# Fitting a helical minibinder to GreA

A protein surface that mixes hydrocarbon patches with charged side chains and exposed backbone poses a double problem: a binder has to cover the nonpolar parts while compensating any polar group that it strips of water. The target here is such a surface on transcription elongation factor GreA from Desulfotalea psychrophila, and the binder is a helical protein of 88 residues.

Target sequence: MIDRIPMSVRGNKKLKEELLRLTRVERLDVVKAIEVAREHGDLKENAEYHAAKERQGMIEARIMDLKDKLGRAEVIDCLQVSCKRVVFGTVVVLLDLDTDEEVTYQLLGPEESEVKAGSISVLSPIGRSMLSKEEGDEVVTKTPGGTREFEVVEIKTGDFA

Starting binder: SRDQLQADFAEHLDELLEDAGGDTEYILAQLSLLVMVFESIVLNQEDFIAERKEAGEEVSEEMLAILEHIKGKIEEIKALIAEKKAEQ

Predicted complex (target, then binder):
């Protein structure tokens, strides 16, 4: 396994804050919920108890996941970037040459990126194919599902704080 | 020279991905991707520094220290790649 995974300063801070909330608040709350549910007697037929135990398992799994991600993170602290070329942290406007639709992505680390929120992993096929490209360049991405083609329309700075 | 370095890195990466059938080959591919990412950051920062100098602006010691730190990380990853190749 790779010991170093790129992560923005903002993403690292966000994951640390989630870990603190899970360990300081949610873990304790679910222990209390389990204790309350146990007062109802028959644990095998107690839906409240079983729901609380399931939630506890999810909380502990997420805590373990966050500790692993944070322990492997190589935090990239780029104060300023040139918009001449695509780099980690930049926001890139792409024209999908198959659909003629524009899409916008910020390139971030794999553990912090969320496609629905407009970011993609710099290590993904499309993310790595964009690296060092300039406005006007074609991005060709080979995936198991086939070749995708884009044009870089605009490169902008992203939020790093 | 930067264009040649990037072209050589991309070719090496493609070869590793094609050969990734075992844990060692997979690890080499992932480490090579990290080098690619960090080298692109170094090139971008060097462009930024050059742009500031051409504009007559100062380049802070903090900016230069960050660049050297990233270069150090590249050398660490390259050493891991070399170590893993020797195990093959």
């Amino acid at each position: 396994m790779i010991d170093r995974i790129p992560m923005s300063v903002r993403g690292n801070k966000k994951l640390k804050e989630e870990l603190l909330r899970l360990t300081r608040v949610e873990r304790l709350d679910v222990v209390k919920a389990i204790e309350v549910a146990r007062e109802h007697g028959d644990l095998k037929e107690n839906a409240e108890y079983h729901a609380a135990k399931e939630r506890q398992g999810m909380i502990e799994a997420r805590i373990m996941d966050l500790k692993d991600k944070l322990g492997r993170a190589e935090v990239i602290d780029c104060l300023q970037v040139s918009c001449k070329r695509v780099v980690f942290g930049t926001v890139v406007v792409l024209l999908d040459l198959d659909t003629d639709e524009e899409v916008t992505y910020q390139l971030l680390g794999p553990e912090e990126s969320e496609v629905k929120a407009g970011s993609i992993s710099v290590l993904s096929p499309i993310g790595r194919s964009m690296l060092s490209k300039e406005e006007g360049d074609e991005v060709v991405t080979k995936t198991p599902g086939g070749t995708r083609e884009f044009e870089v329309v605009e490169i902008k700075t992203g939020d790093f704080a | 020279s930067r264009d040649q370095l990037q072209a050589d890195f991309a070719e090496h990466l493609d070869e590793l991905l094609e050969d990734a059938g075992g844990d060692t080959e997979y690890i080499l591919a992932q480490l090579s991707l990290l080098v690619m990412v960090f080298e692109s950051i170094v090139l971008n920062q060097e462009d930024f520094i050059a742009e500031r100098k051409e504009a007559g602006e100062e380049v802070s010691e903090e900016m230069l220290a960050i660049l050297e730190h990233i270069k150090g990380k590249i050398e660490e990853i390259k050493a891991l790649i070399a170590e893993k190749k020797a195990e093959q």

All structures and effects on binding are computed estimates, untested by experiment. Target residues are labelled as GreA's, and all others belong to the binder. Each mutant is made from the best design so far, and its swaps carry forward only where stated.

## Helix 3 and its surroundings

The first mutant changes Leu34 to Tyr, Phe38 to His and Asn44 to Leu, all on helix 3. Leu34 rests on GreA Ile2, Arg4 and Pro6, Phe38 lies against GreA Glu74 and Ile76, and Asn44 hydrogen-bonds to the backbone of GreA Ser82 and Arg85. Once these swaps are made, the binder is predicted to grip far more loosely than the start. No reliable binding geometry emerges. Leucine cannot supply the amide's hydrogen bonds, though any of the swaps could contribute.

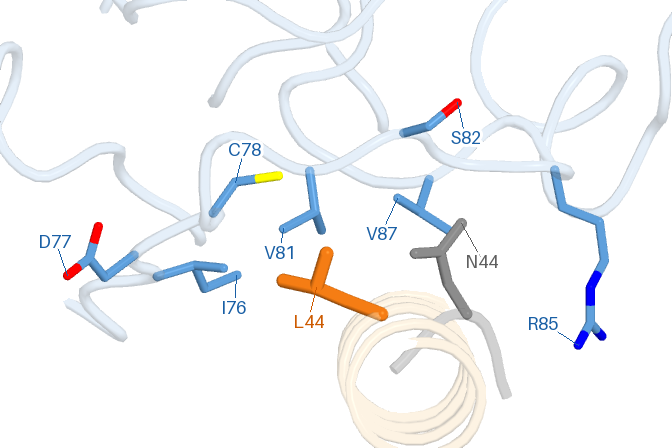
Asn44 to Leu, with the old side chain gray, the new one orange and GreA residues, including Ser82, Arg85 and Val87, blue. In every panel, a dashed line is a polar contact in that particular model; the text goes by what most predictions agree on, which may be fewer bonds.

Arg2 to Lys, at a helix 1 position without a steady partner, accompanies Phe38 to Val and Asn44 to Asp at the sites just described. In this binder, the swaps reduce predicted binding. The new contacts are uncertain, but valine has less reach than phenylalanine, and aspartate lacks asparagine's hydrogen-bond donor.

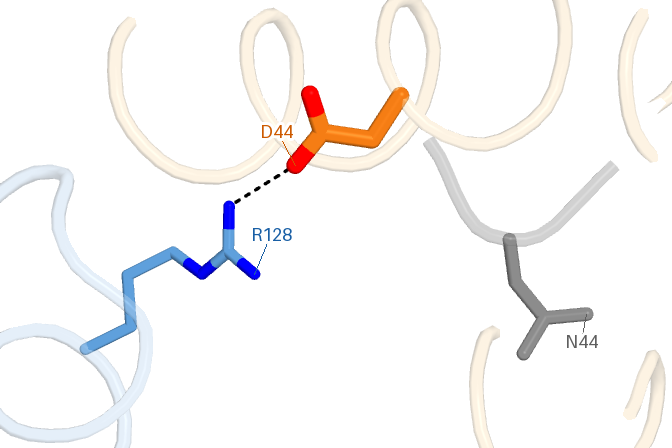
Asn44 to Asp near GreA Arg128, with the old binder overlaid on the new pose.

Gln30 to Met alters a contact with GreA Ile2, while His69 to Tyr alters a helix 4 residue that grazes GreA Glu74. Predicted affinity, with the start as reference, decreases. The binder cannot be placed with confidence, so the cause stays open.

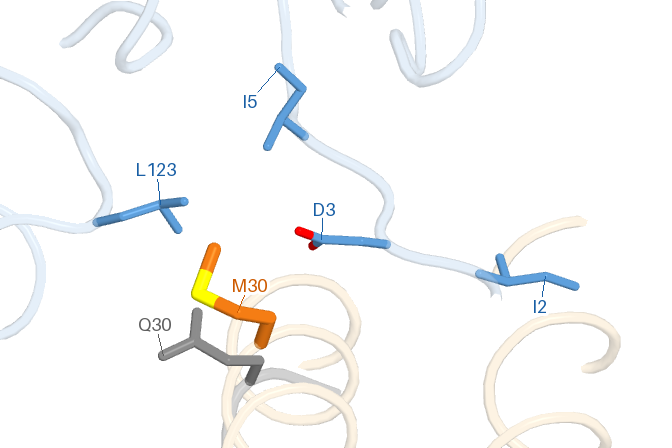
Gln30 to Met beside GreA Ile2, Asp3, Ile5 and Leu123.

His12 to Asn, in a loop, and Leu16 to Glu, on helix 2, replace residues with no steady target contact. The prediction for this pair is that binding is up, making it the best design so far. Neither new residue engages GreA, but the binder shifts, bringing Phe38 onto GreA Pro6 and Lys73 against GreA Arg4. The benefit is probably indirect.

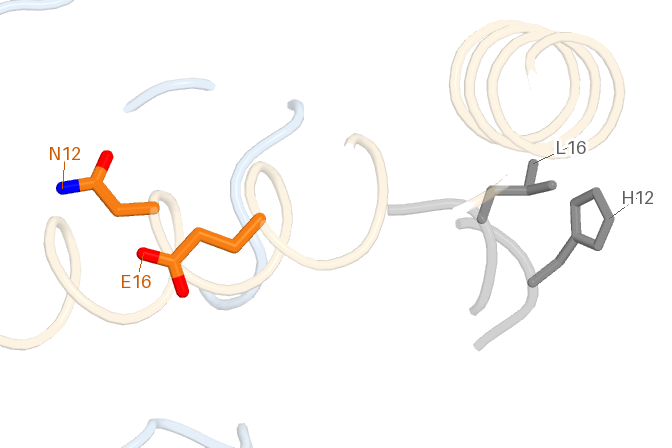
His12 to Asn and Leu16 to Glu, with the old binder overlaid on the new pose.

## Around GreA Ser82 and Val87

The next mutant combines Ile41 to Ala with Asn44 to Asp. Ile41, on helix 3, nestles against GreA Ile76, Val87 and Phe88, and Asn44 bonds to the backbone of GreA Ser82. With these swaps, the binder is expected to hold more loosely than the best design so far. Ala41 only brushes GreA Val87, and although Asp44 bonds to GreA Ser82, Glu51 stops doing so. Lost hydrophobic packing is a plausible contributor.

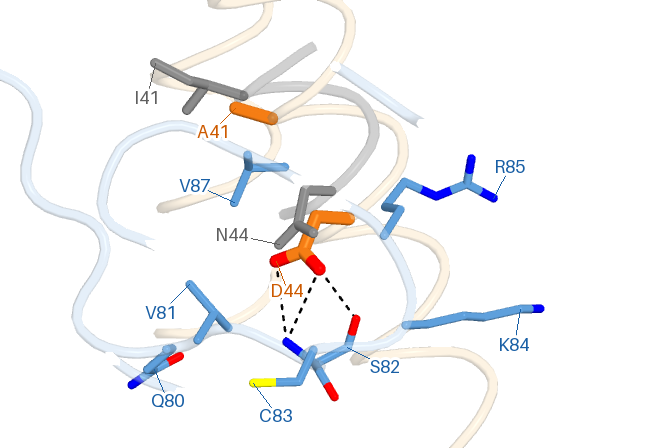
Ile41 to Ala and Asn44 to Asp beside GreA Val81, Ser82, Arg85 and Val87.

Asn44 to Asp now comes with Gly21 to Ile, at a loop position free of the target, and His69 to Glu, where histidine hydrogen-bonds to GreA Glu74. The combination reduces modelled binding. Asp44 still bonds to GreA Ser82, though no longer to its backbone, and neither Ile21 nor Glu69 finds a partner. The binder shifts and Ile41 leaves GreA Phe88, suggesting a poorer seat for helix 3.

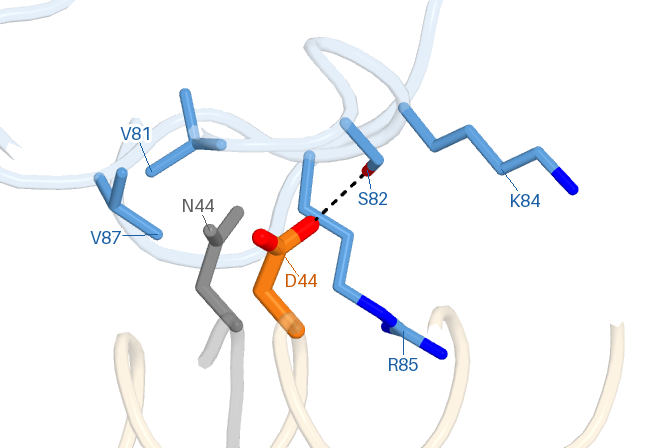
Asn44 to Asp among GreA Ser82, Lys84, Arg85 and Val87.

Gln4 to Met, Asn44 to Val and Met63 to Tyr replace, respectively, a noncontacting residue, the amide bonded to GreA Ser82 and a residue skimming GreA Gln80. Computed affinity, relative to the best design so far, decreases sharply. There is no dependable pose to inspect, but valine's inability to form side-chain hydrogen bonds may matter.

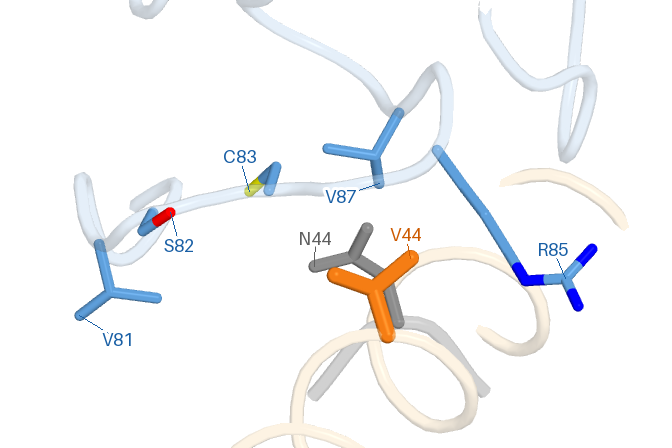
Asn44 to Val beside GreA Val81, Ser82, Arg85 and Val87.

Phe9 to Tyr, on helix 1 and without a steady contact at this stage, is paired with Asn44 to Asp. The forecast is that binding is down. Tyr9 stays unengaged and Asp44 keeps a backbone bond to GreA Ser82, but Leu33, Leu34 and Phe38 each lose packing as the binder moves. Partly burying a carboxylate may be costly, even beside GreA Arg85.

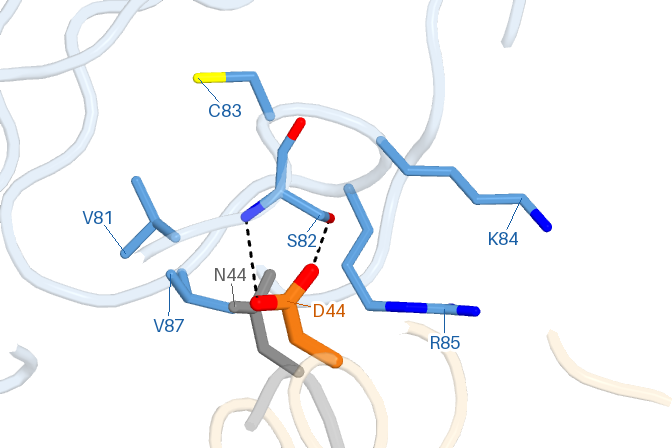
Asn44 to Asp alongside GreA Val81 through Arg85, and Val87.

Leu34 to Trp and Phe38 to Asp join Asn44 to Asp. Here Leu34 touches GreA Ile5 and Leu123, and Phe38 covers GreA Pro6, Glu74 and Ile76. Once the swaps are made, the predicted grip is far looser than that of the best design so far. No trustworthy pose results. Asp38 would put a negative charge near GreA Glu74 and tryptophan might crowd its site, but their effects cannot be separated.

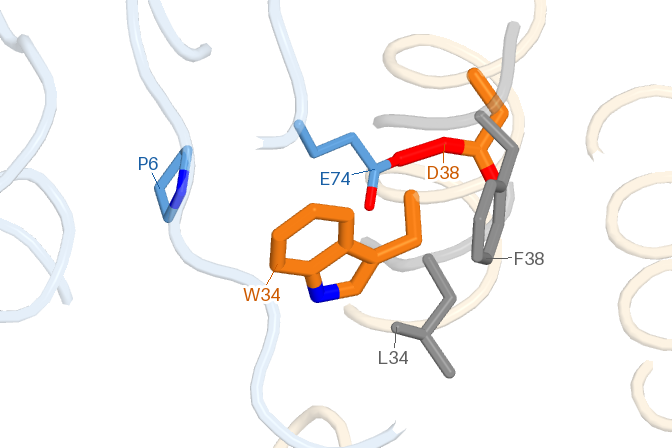
Leu34 to Trp and Phe38 to Asp near GreA Pro6 and Glu74, with the old binder overlaid on the new pose.

## Helix 1, its loop and the helix 4 flank

Glu11 to Phe and Leu13 to Val change loop residues lacking steady contacts, while Gln45 to Lys changes a helix 3 residue that just reaches GreA Gln80. In this binder, the swaps greatly boost predicted binding, and the mutant becomes the best design so far. Phe11 brushes GreA Ser124, Val13 settles on GreA Pro125, and Lys45 hydrogen-bonds to the backbone of GreA Gln80. Added nonpolar contact and the new bond may both help.

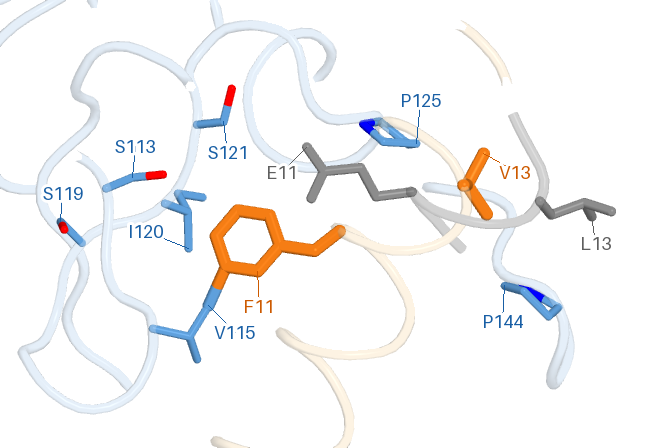
Glu11 to Phe and Leu13 to Val near GreA Val115, Ile120, Pro125 and Pro144.

Gln6 to Tyr and Glu18 to Gln alter unengaged positions on helices 1 and 2. Predicted affinity, against the best design so far, is roughly maintained. Tyr6 lies against GreA Val115 and Lys116, and Glu16 pairs with GreA Arg128, but packing lost by Val13 and Leu34 may offset these gains.

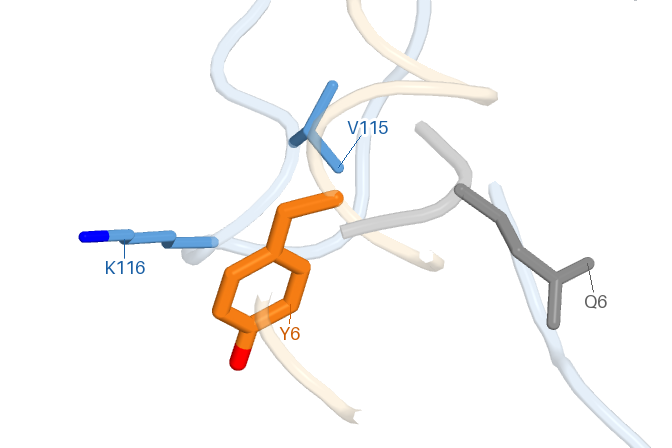
Gln6 to Tyr beside GreA Val115 and Lys116, with the old binder overlaid on the new pose.

Arg2 to Lys and His69 to Glu replace residues that now form a salt bridge with GreA Glu101 and a hydrogen bond with GreA Glu74, respectively. The prediction is that binding is essentially flat. Both interactions disappear, and Glu69 sits near the like charge of GreA Glu74. These links may be worth little, or new packing along helix 3 may compensate.

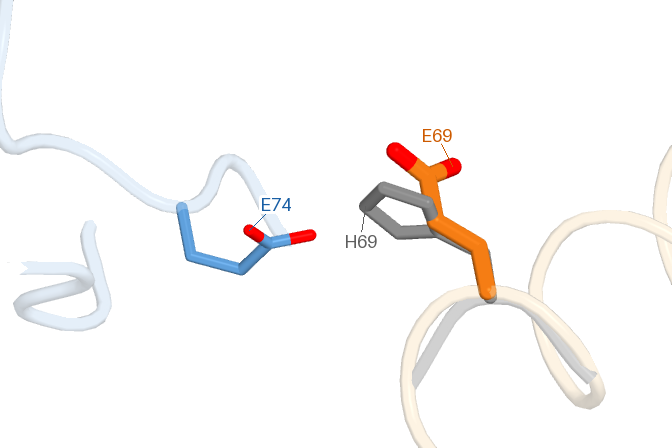
His69 to Glu beside GreA Glu74.

On helix 4, Met63 to Gln changes a residue resting on GreA Gln80, and Ile77 to Asp changes one with no steady contact. The binder is then expected to grip about as tightly as the best design so far. Gln63 only grazes GreA Gln80, and Asp77 approaches GreA Asp3, where water may screen the repulsion.

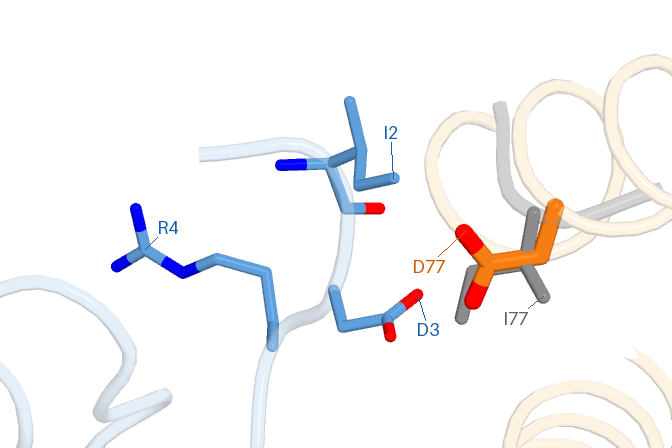
Ile77 to Asp near GreA Ile2, Asp3 and Arg4.

Gln6 to Asn shortens an unengaged side chain, and Val13 to Ser replaces the contact with GreA Pro125. The pair does not appreciably alter modelled binding. Asn6 hydrogen-bonds to GreA Tyr105 and touches GreA Val115, perhaps balancing serine's fainter contact with the proline.

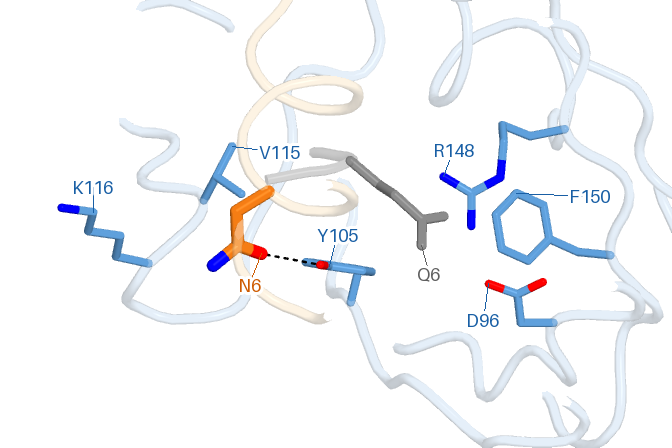
Gln6 to Asn near GreA Tyr105, Val115 and Phe150.

His69 to Gln and Lys73 to Ile both fall on helix 4, where His69 bonds to GreA Glu74 and Lys73 presses against the similarly charged GreA Arg4. Predicted affinity increases slightly, and this mutant becomes the best design so far. Gln69 preserves the hydrogen bond, while Ile73 lies against GreA Arg4 and Glu74. Relief of charge repulsion is a likely contributor.

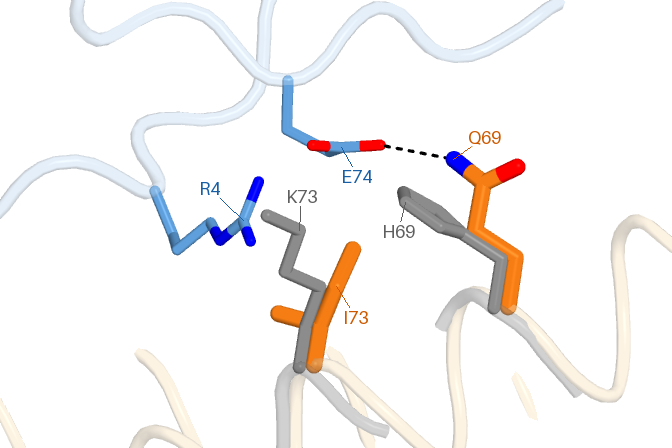
His69 to Gln and Lys73 to Ile beside GreA Arg4 and Glu74.

## Along the face of helix 3

Val13 to Ser is combined with Ser40 to Val. Val13 now only skims GreA Pro125, and Ser40 lightly touches GreA Val87, Leu131 and Ser132. The forecast is that binding is down steeply. No reliable pose is found. Since Ser13 is tolerated in an earlier mutant, suspicion falls on Val40, whose branched side chain may not fit.

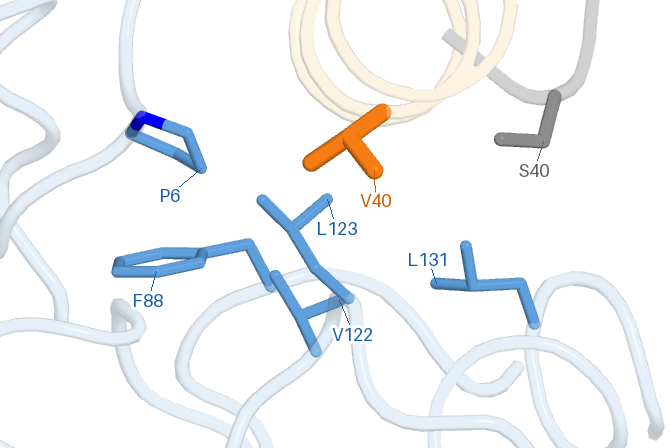
Ser40 to Val near GreA Phe88, Val122 and Leu131, with the old binder overlaid on the new pose.

Ala20 to Thr alters a noncontacting helix 2 residue, and Asp47 to Glu lengthens the salt-bridge partner of GreA Arg85. With both swaps, the modelled grip is about as tight as that of the best design so far. Glu47 gives up the bridge and leans on GreA Ser82, suggesting that this ion pair is dispensable.

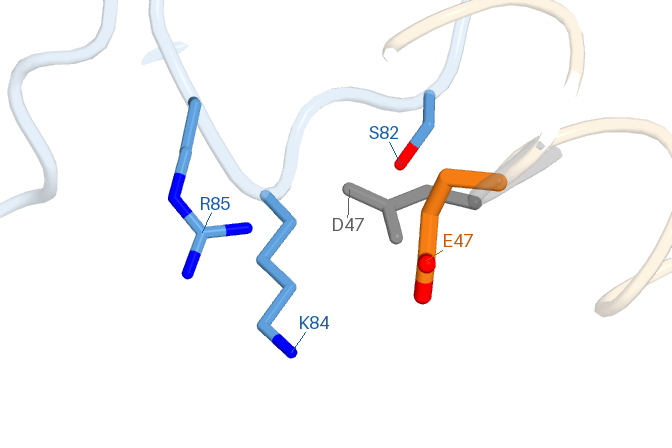
Asp47 to Glu beside GreA Ser82, Lys84 and Arg85.

Asn12 to Leu changes a free loop residue, and Leu34 to Thr shrinks the side chain touching GreA Ile5 and Leu123. In this binder, the swaps leave predicted binding about the same. Leu12 remains unengaged and Thr34 meets GreA Ile2 instead, so this site appears to accept a smaller residue.

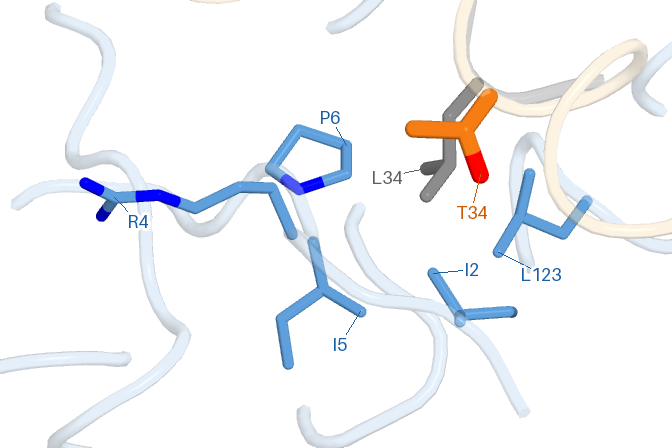
Leu34 to Thr among GreA Ile2, Arg4, Ile5, Pro6 and Leu123.

## The whole interface

The best design overall carries Glu11 to Phe, His12 to Asn, Leu13 to Val, Leu16 to Glu, Gln45 to Lys, His69 to Gln and Lys73 to Ile. It is predicted to bind far better than the start, with a confidently modelled interface.

Final binder: SRDQLQADFAFNVDEELEDAGGDTEYILAQLSLLVMVFESIVLNKEDFIAERKEAGEEVSEEMLAILEQIKGIIEEIKALIAEKKAEQ

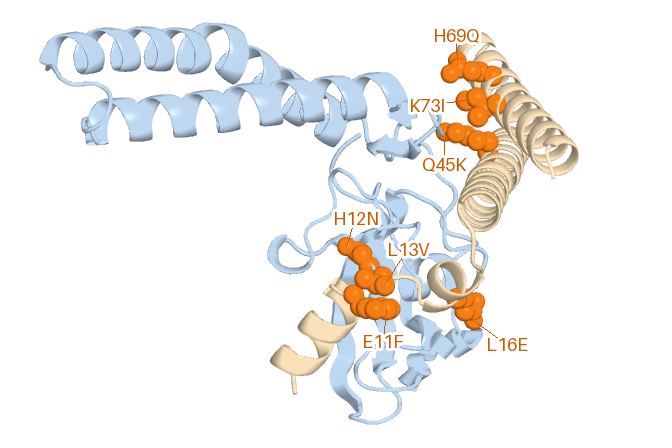
The final complex, with GreA pale blue, the binder pale orange and side chains that differ from the start as orange spheres.

The predictions favor a nonpolar stripe on helix 3, with Leu33 on GreA Leu123, Val37 on GreA Val122, Phe38 on GreA Pro6, and Ile41 against GreA Ile76, Val87 and Phe88. Aromatic residues cover a second patch in the final model: Phe9 sits among GreA Leu94, Val103, Tyr105, Ile120 and Phe150, and Phe11 meets GreA Pro125 and Pro144. The favored polar contacts come from neutral amides, Asn44 at the backbone of GreA Ser82 and Gln69 at GreA Glu74, with a mild preference for an uncharged residue 73 beside GreA Arg4.

Positions 6, 47 and 63 appear tolerant. The predictions argue against replacing Asn44 with an acidic or aliphatic residue, shrinking Phe38 or Ile41, or adding bulk at Leu34 or Ser40, although each warning rests on mutants that carry other swaps too.